The target was a nuclear transport factor 2 family protein from Nevskia.

Target sequence: MSATAPITAAAVERCIHDYIAAWNARDFPAMASFFTEPSVFVLAAGTHVLVDRAALVAFLREVFAALEAAGFGHTEIGEITTKRCAAGLMQAEVADIRRYHREGQLLETIEVQYTLRRDADGALRMISALWCEPGWRRASAT

Starting minibinder sequence: MSRMERWVERISKEVLREYLGEEPLTLPRLRYEDKEGRVRAYEVELAGGRRAILVFKTSSRDPGPSRPPRAILIMFRDGGRSRIRVVR

The two are predicted to dock like this:
């Protein structure tokens, strides 16, 4: 019971903000340290099971090659919405992830949904990232 | 044009047709290469002023045609938003 203390929304928000900081720093080992082994990235085109952090680093470098080619400067995020899915299991939605060009223009806006748990060492980590189009649920202006 | 660039041109056409149903209007232009030269990103122009970026992976031990570059990602804009397709 004590080893499964509830995960707070504040802890989830801190984890995601720290991950985004690592992302903006291009610190691939740090980025991968925020994920479990294995971890899963789900995109519309397919599922990517990253068996360990080395595989995740390789995958993230590939994504960054495309971002760098587009002139990627940094990412900013908006509100993080959290939902408890089970004891020790949290879902987070970051609906407003904005990627900016080095020259300041907006390159893209995306949504990512993360599933998080406390890992065996007690650290809060992401199990998966689901990449969504903004407004996937068509939630605004009904 | 180097052997790598000829491979990239051919594979880019195949991949864009398969994944987007598009034809590139320009030759691929190298926009990013990692320190080891193993991950490279190329840009092509598409119809309507749109652009696609294709990411290729090569082996550090692949100096010739026996291990051609492999396309792994496409990033393109559709409706003002960037989308990513992971290639086989």
């Amino acid at each position: 019971m004590s080893a499964t203390a509830p995960i707070t929304a504040a802890a989830v928000e801190r984890c995601i903000h720290d991950y985004i900081a690592a992302w903006n720093a291009r610190d691939f080992p740090a980025m991968a340290s925020f994920f479990t082994e294995p971890s899963v990235f789900v995109l519309a085109a397919g599922t990517h099971v990253l068996v360990d952090r080395a595989a995740l680093v390789a995958f993230l470098r590939e994504v960054f090659a495309a971002l760098e080619a587009a002139g990627f400067g940094h990412t900013e995020i908006g509100e993080i919405t959290t939902k408890r899915c089970a004891a020790g299991l949290m879902q987070a939605e970051v609906a407003d992830i904005r990627r900016y060009h080095r020259e300041g223009q907006l390159l893209e806006t995306i949504e990512v949904q993360y599933t998080l748990r406390r890992d065996a060492d007690g650290a809060l980590r992401m199990i998966s990232a689901l990449w969504c189009e903004p407004g996937w649920r068509r939630a605004s202006a009904t | 044009m180097s052997r790598m660039e000829r491979w990239v041109e051919r594979i880019s056409k195949e991949v864009l047709r398969e994944y987007l149903g598009e034809e590139p209007l320009t030759l691929p232009r190298l926009r990013y290469e990692d320190k080891e030269g193993r991950v490279r990103a190329y840009e092509v122009e598409l119809a309507g002023g749109r652009r696609a970026i294709l990411v290729f992976k090569t082996s550090s031990r692949d100096p010739g045609p026996s291990r051609p570059p492999r396309a792994i990602l496409i990033m393109f804009r559709d409706g003002g938003r960037s989308r990513i397709r992971v290639v086989r």

All structures and binding outcomes described here were computed predictions rather than measurements.

## Mutant 1: Arg31 to Phe and Ala41 to Phe

Mutating Arg31 to Phe and Ala41 to Phe, in the binder's first and second strands, gave a predicted loss against the starting design. The original residues lay against the target's helical Ala69 and Ala65, respectively, whereas the mutant could not be placed reliably. Two aromatic rings may have been too bulky for so close an approach, although their effects were not separated.

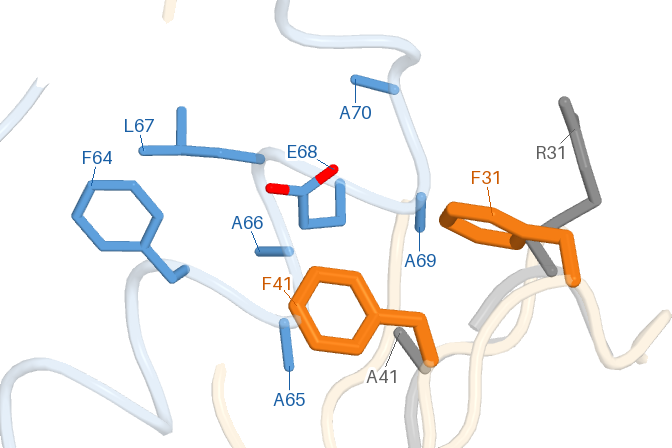
Arg31 to Phe and Ala41 to Phe overlaid on the earlier pose, with old side chains gray, new ones orange and target residues, including Ala65 and Ala69, blue. Only one of the repeated predictions is pictured each time, with dashes for its possible hydrogen bonds; some don't hold up in repeat predictions, and the text doesn't count them.

## Mutant 2: Arg31 to Met

Arg31 to Met came out behind the starting design in the prediction. Arginine had rested on target Ala69, and with methionine the binding mode became uncertain. Since methionine is also long and flexible, the missing charge or hydrogen-bonding capacity may have mattered.

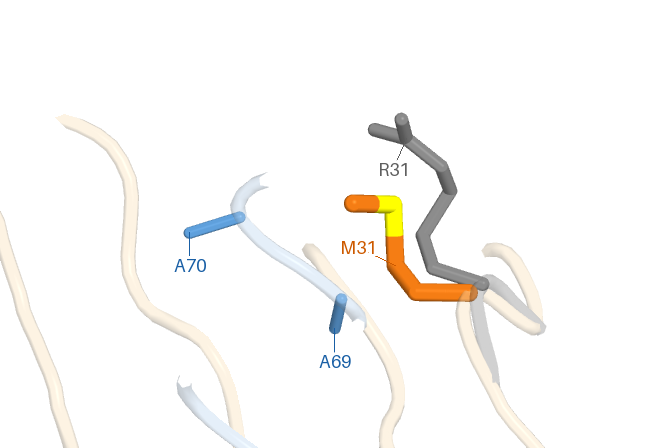
Arg31 to Met overlaid on the earlier pose, beside target Ala69 and Ala70.

## Mutant 3: Leu73 to Asn

With Leu73 mutated to Asn in its fourth strand, the binder was predicted to bind more weakly. Leucine had covered Glu62 and Val63 of the target helix, and no dependable complex emerged without it. A polar amide was probably a poor substitute against the valine.

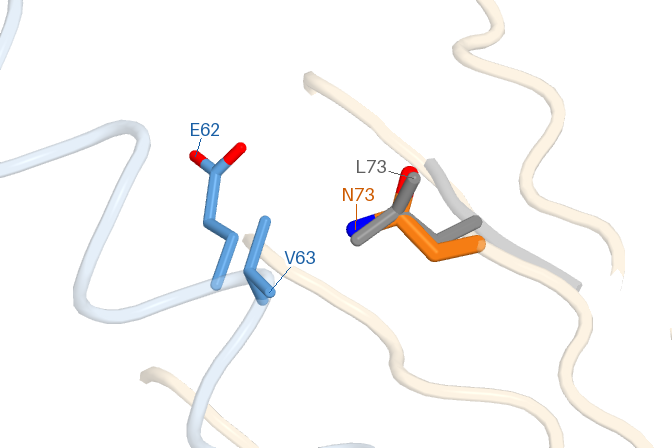
Leu73 to Asn overlaid on the earlier pose, beside target Glu62 and Val63.

## Mutant 4: Leu73 to Lys

Leu73 to Lys also produced a predicted loss. Lysine could in principle have paired with target Glu62, but the binder's placement was unresolved. Together, the two substitutions suggested that this position needed nonpolar contact with the helix.

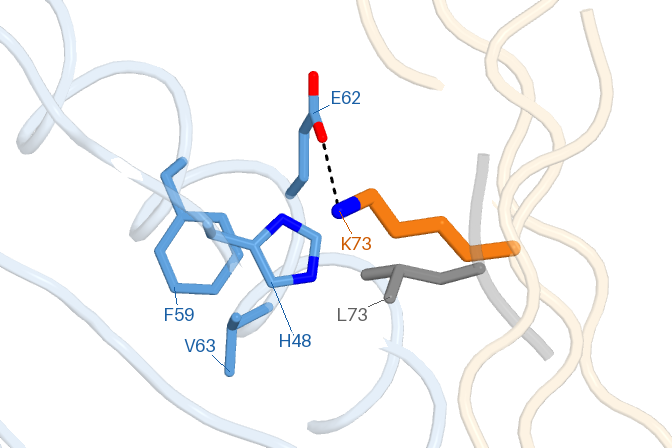
Leu73 to Lys, with target His48, Phe59, Glu62 and Val63.

## Mutant 5: Val86 to Ala

Val86 to Ala, in the binder's fifth strand, left predicted binding about the same, and the starting design was retained. Valine had sat against His48 on a target strand, while alanine only grazed His48 and Ala45. The fuller contact apparently contributed little.

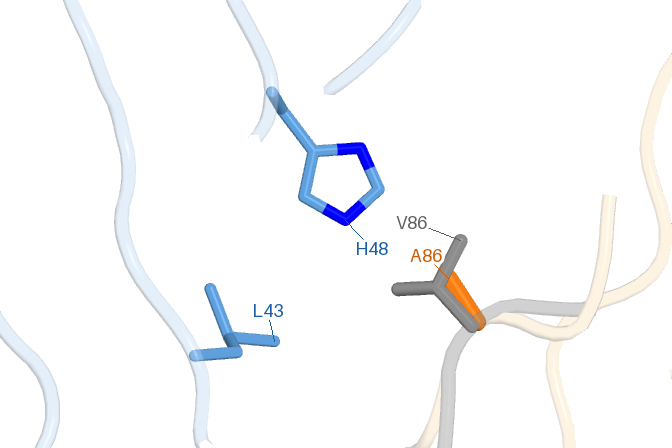
Val86 to Ala, with target Leu43 and His48.

## Mutant 6: Val39 to Leu and Arg85 to Tyr

Val39 to Leu and Arg85 to Tyr together gave a large predicted gain, and both were carried forward. On the binder's second strand, valine had scarcely reached target Ala65, whereas the longer leucine lay across Arg61, Glu62 and Ala65. On the fifth strand, tyrosine settled against the target's loop residue Ala45, which arginine had only brushed.

Elsewhere, binder Leu73 gained contact with target Ala66, and binder Val86 reached target Phe59 and formed a backbone hydrogen bond to His48. Binder Ala41 and Ile72 lost their contacts with the helix. Better nonpolar coverage plausibly explained the gain, but neither mutation could be credited alone.

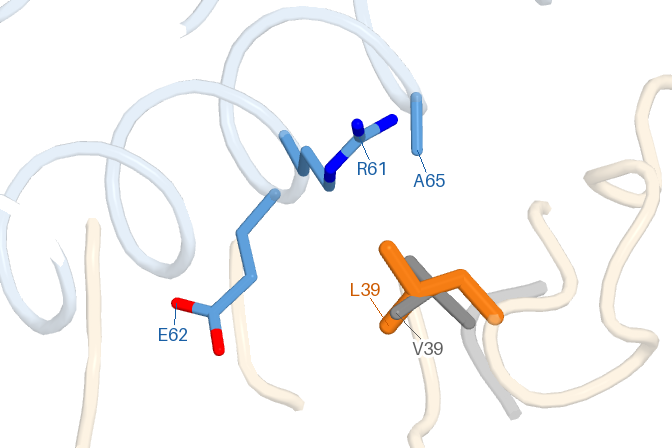
Val39 to Leu, with target Arg61, Glu62 and Ala65.

## Mutant 7: Leu39 to Asp

Leu39 to Asp came out far behind the best design so far in the prediction. Leucine's fit against target Arg61, Glu62 and Ala65 gave way to an ill-defined complex. Aspartate offers little nonpolar surface, and its charge may also have been repelled by Glu62.

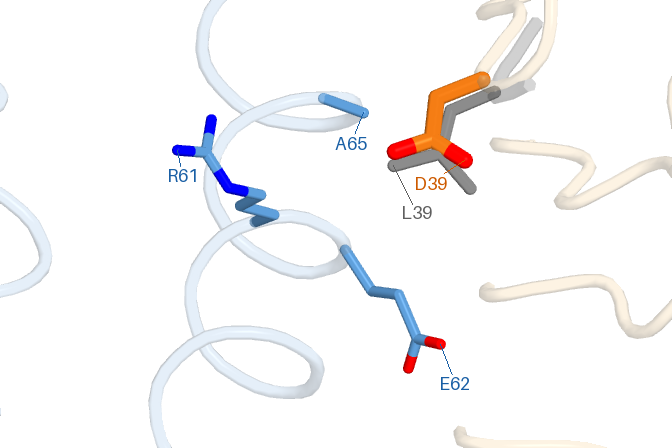
Leu39 to Asp overlaid on the earlier pose, beside target Arg61, Glu62 and Ala65.

## Mutant 8: Arg81 to Met

Mutating Arg81 to Met in the fifth strand made no appreciable difference to the prediction and was not kept. Arginine had skimmed target Glu108, and methionine made similarly marginal contact with Leu107, Glu108 and Pro134. The backbone hydrogen bond from binder Val86 to target His48 disappeared without evident cost.

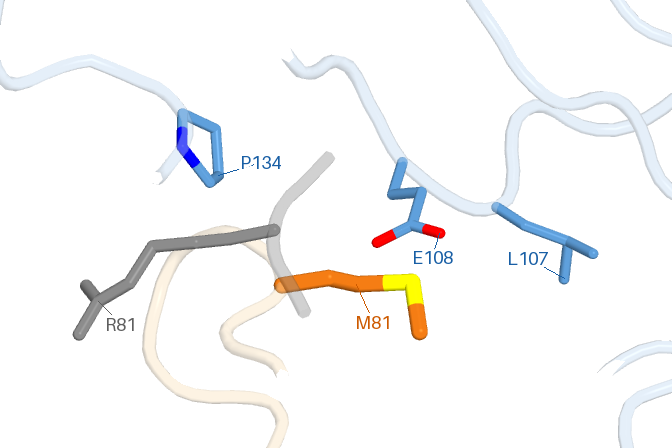
Arg81 to Met, with target Leu107, Glu108 and Pro134.

## Mutant 9: Leu39 to Lys

The Leu39 to Lys mutant was predicted to bind much more weakly. Where leucine had spanned target Arg61, Glu62 and Ala65, lysine yielded no trustworthy arrangement. With both charges now disfavored, the position appeared to need a hydrophobic group against the alanine and the aliphatic stems of its charged neighbors.

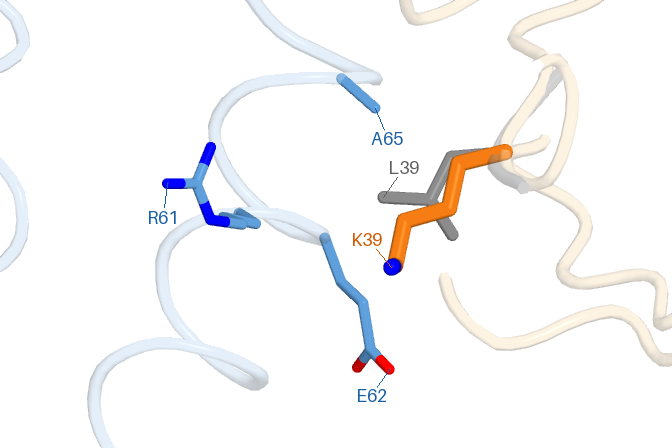
Leu39 to Lys overlaid on the earlier pose, beside target Arg61, Glu62 and Ala65.

## Mutant 10: Gly64 to Glu

Gly64 to Glu, in a binder loop, came out ahead in the prediction and joined the best design so far. Neither residue touched the target consistently, but contacts shifted elsewhere. Binder Ala41 returned to target Ala65, and binder Ile72 and Leu73 met target Glu62. Binder Leu73 and Ser82 lost their packing against target Ala66 and Glu108, respectively, and binder Val86 lost its hydrogen bond to target His48. Replacing glycine may have restrained the loop, but the contacts offered no direct explanation.

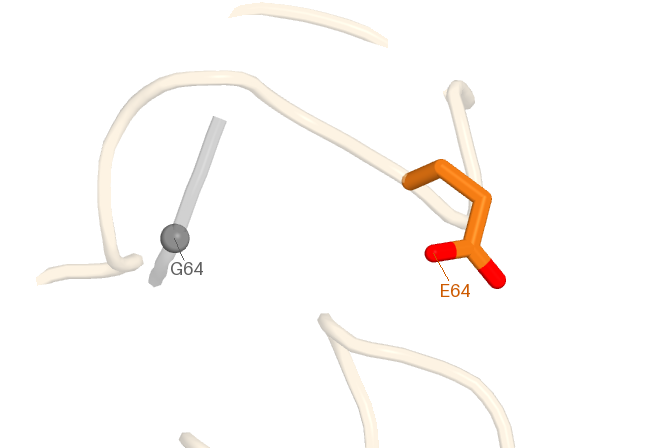
Gly64 to Glu, with the old binder overlaid on the new pose and no target residue near enough to be drawn.

## Mutant 11: Met75 to Phe

Met75 to Phe, in the fourth strand, led to a predicted loss. Both side chains lay against target Ala66 and Leu67, but in the mutant binder Arg77 no longer rested on target Ala70. The rigid ring may have fitted the helix less readily than flexible methionine, disturbing its neighbor.

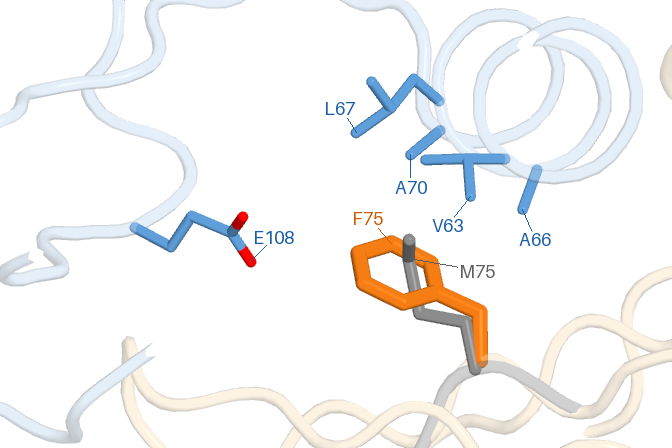
Met75 to Phe, with target residues including Ala66, Leu67 and Ala70.

## Mutant 12: Arg81 to Lys

Arg81 to Lys was neutral in the prediction and was not adopted. Arginine, which in this background leaned on the target's loop residue Pro134, was replaced by a side chain only lightly touching Glu108, Glu133 and Pro134. Tolerance of both lysine and methionine suggested a peripheral role.

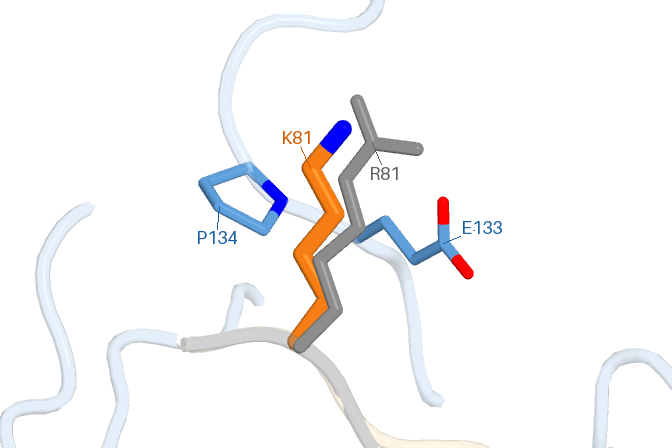
Arg81 to Lys, with target Glu133 and Pro134.

## Mutant 13: Gly80 to Asn and Ser82 to Tyr

A binder carrying Gly80 to Asn in a loop and Ser82 to Tyr in the fifth strand was predicted to bind more weakly. Position 80 remained at the fringe of target Glu108 and Thr109. Serine had hydrogen bonded to Glu108, whereas tyrosine lay against it and made a backbone hydrogen bond. Binder Arg77, Arg81 and Arg83 also lost contact with target Ala70, Pro134 and Ala44, respectively. The added bulk may have displaced this edge of the sheet, though the pair alone could not show which mutation was responsible.

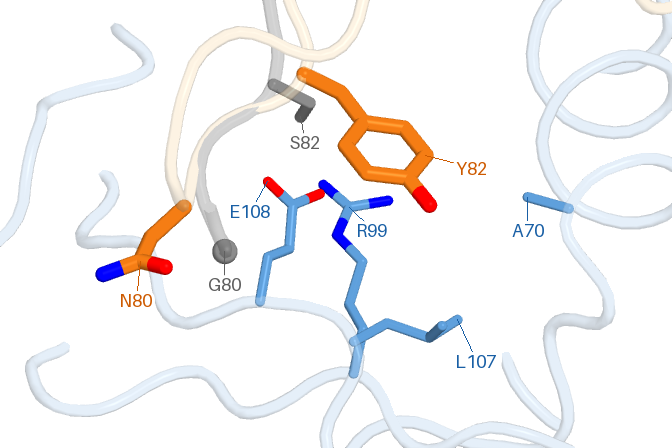
Gly80 to Asn and Ser82 to Tyr, with target Ala70, Arg99, Leu107 and Glu108.

## Mutant 14: Ile72 to Arg

With Ile72 mutated to Arg in the fourth strand, the binder was predicted to bind more tightly and became the best design so far. Arginine preserved isoleucine's contact with target Glu62 and added a salt bridge to it. Binder Val55 also reached Glu62, while binder Arg81 lost its packing against target Pro134. The gain probably reflected arginine's ability to lay its aliphatic stem along the glutamate while pairing with its charge.

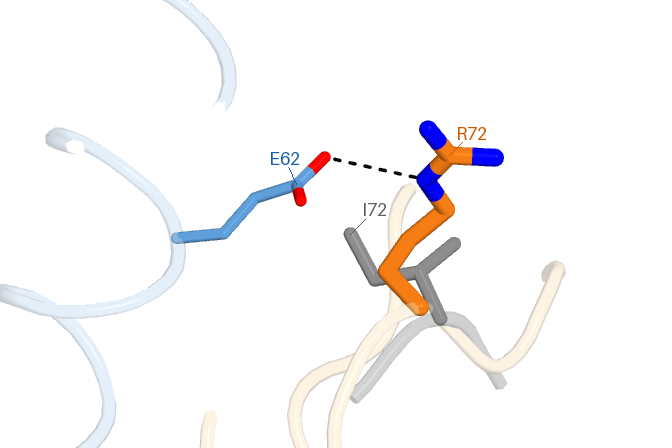
Ile72 to Arg, with target Glu62.

## Mutant 15: Gly80 to Asn

Gly80 to Asn alone left the prediction essentially unchanged, and glycine was retained. Both residues made only glancing contact with the target strand from Leu107 to Thr109, with asparagine also brushing Leu106. This pointed to Ser82 to Tyr as the likelier cause of the loss in mutant 13, although the backgrounds differed at position 72.

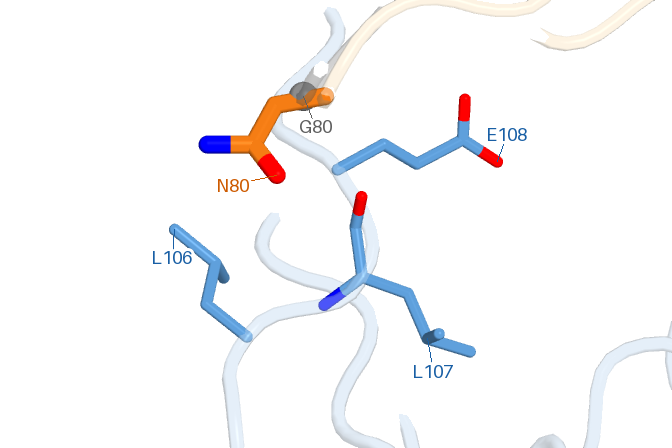
Gly80 to Asn, with target Leu106, Leu107 and Glu108.

## Mutant 16: Arg83 to Glu

Arg83 to Glu, in the fifth strand, came out about level in the prediction and was not kept. Arginine had touched target Ala44 and formed a salt bridge with Glu133, whereas glutamate made no persistent contact. These interactions with target loops therefore seemed dispensable, perhaps because they were flexible or exposed to solvent.

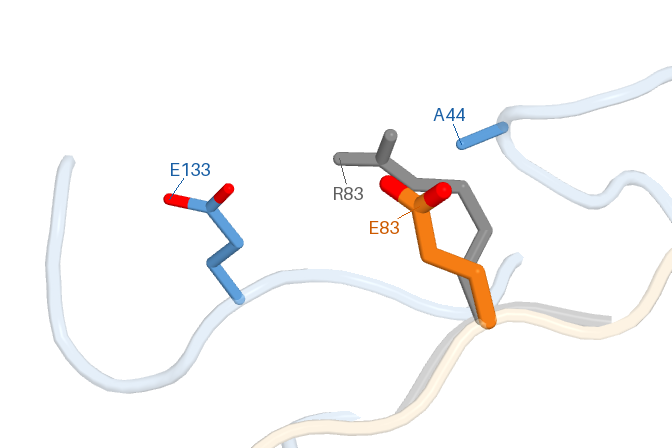
Arg83 to Glu, with target Ala44 and Glu133.

## Mutant 17: Gly80 to Asp and Val86 to Phe

Combining Gly80 to Asp with Val86 to Phe brought neither a predicted gain nor a loss, and the pair was set aside. Aspartate, like glycine, stayed on the margin of target Leu107 and Glu108. Phenylalanine kept valine's contact with target His48 and extended to Phe59, while binder Val55 lost its contact with target Glu62. These changes may have offset one another, or each may have mattered little.

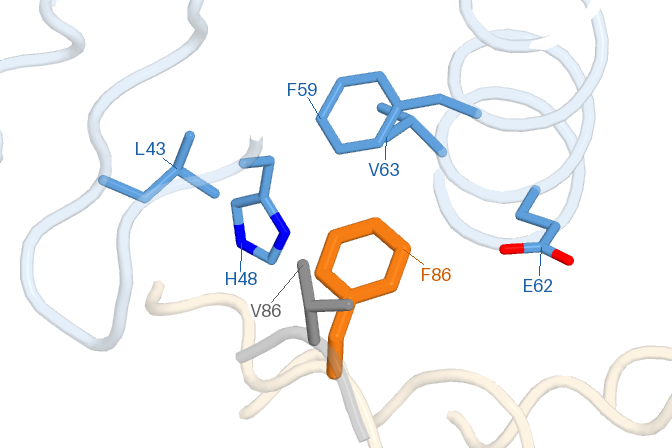
Val86 to Phe, with target residues including His48 and Phe59.

## Mutant 18: Val55 to Tyr

Val55 to Tyr, in the third strand, caused a large predicted loss. Valine had nestled against target Glu62, Ala65 and Ala66, and the mutant had no well-defined position on the target. The small alanines probably let the helix approach the sheet so closely that a tyrosine ring had no room.

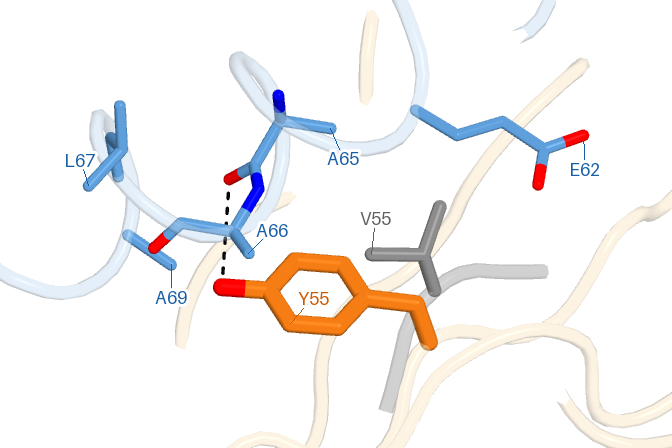
Val55 to Tyr, with target residues including Glu62, Ala65 and Ala66.

## Mutant 19: Arg31 to Lys

After Arg31 was mutated to Lys, predicted binding stayed much the same, so arginine was retained. Lysine still lay against target Ala69 but lacked arginine's hydrogen bond to its backbone. Set beside the earlier loss with methionine, this suggested that a long, positively charged side chain mattered more than that particular bond.

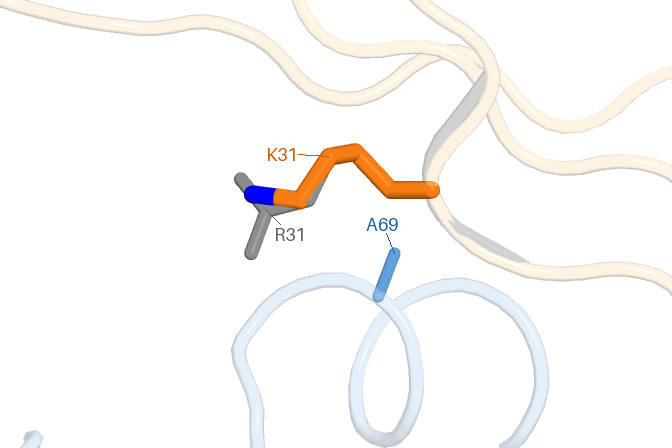
Arg31 to Lys, with target Ala69.

## The final design and the target's preferences

The best design overall was mutant 14, which carried Val39 to Leu, Gly64 to Glu, Ile72 to Arg and Arg85 to Tyr. It was predicted to bind much more tightly than the starting design, and its interface was modelled with confidence.

Final minibinder sequence: MSRMERWVERISKEVLREYLGEEPLTLPRLRYEDKEGRLRAYEVELAGGRRAILVFKTSSRDPEPSRPPRARLIMFRDGGRSRIYVVR

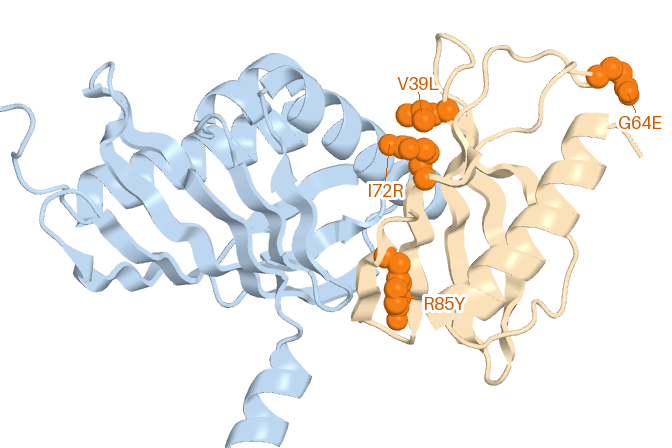
The final complex, with the target pale blue, the binder pale orange and side chains that differ from the start shown as orange spheres.

The predictions favored a binder sheet laying aliphatic side chains against the target's alanine-rich helix, from Arg61 to Ala70. On the binder, this meant hydrophobic leucines at positions 39 and 73, compact valine at 55 and flexible methionine at 75. Alongside these, they favored arginine at 72 to pair with target Glu62, and arginine or lysine at 31 beside target Ala69. Glutamate at binder position 64 helped without steady contact, while tyrosine at 85 was supported only together with Leu39. Binder Tyr32, Ile53, Arg77 and Ile84 also formed part of the interface but were never varied.

The predictions disfavored charge at binder position 39, polar or charged residues at 73, methionine at 31, and aromatic rings at 55, 75 and probably 82, where serine hydrogen bonded to target Glu108. Paired phenylalanines at 31 and 41 were likewise disfavored. Binder positions 80, 81, 83 and 86 tolerated substitution, so predicted binding appeared to depend chiefly on a close, uncrowded fit to the helix.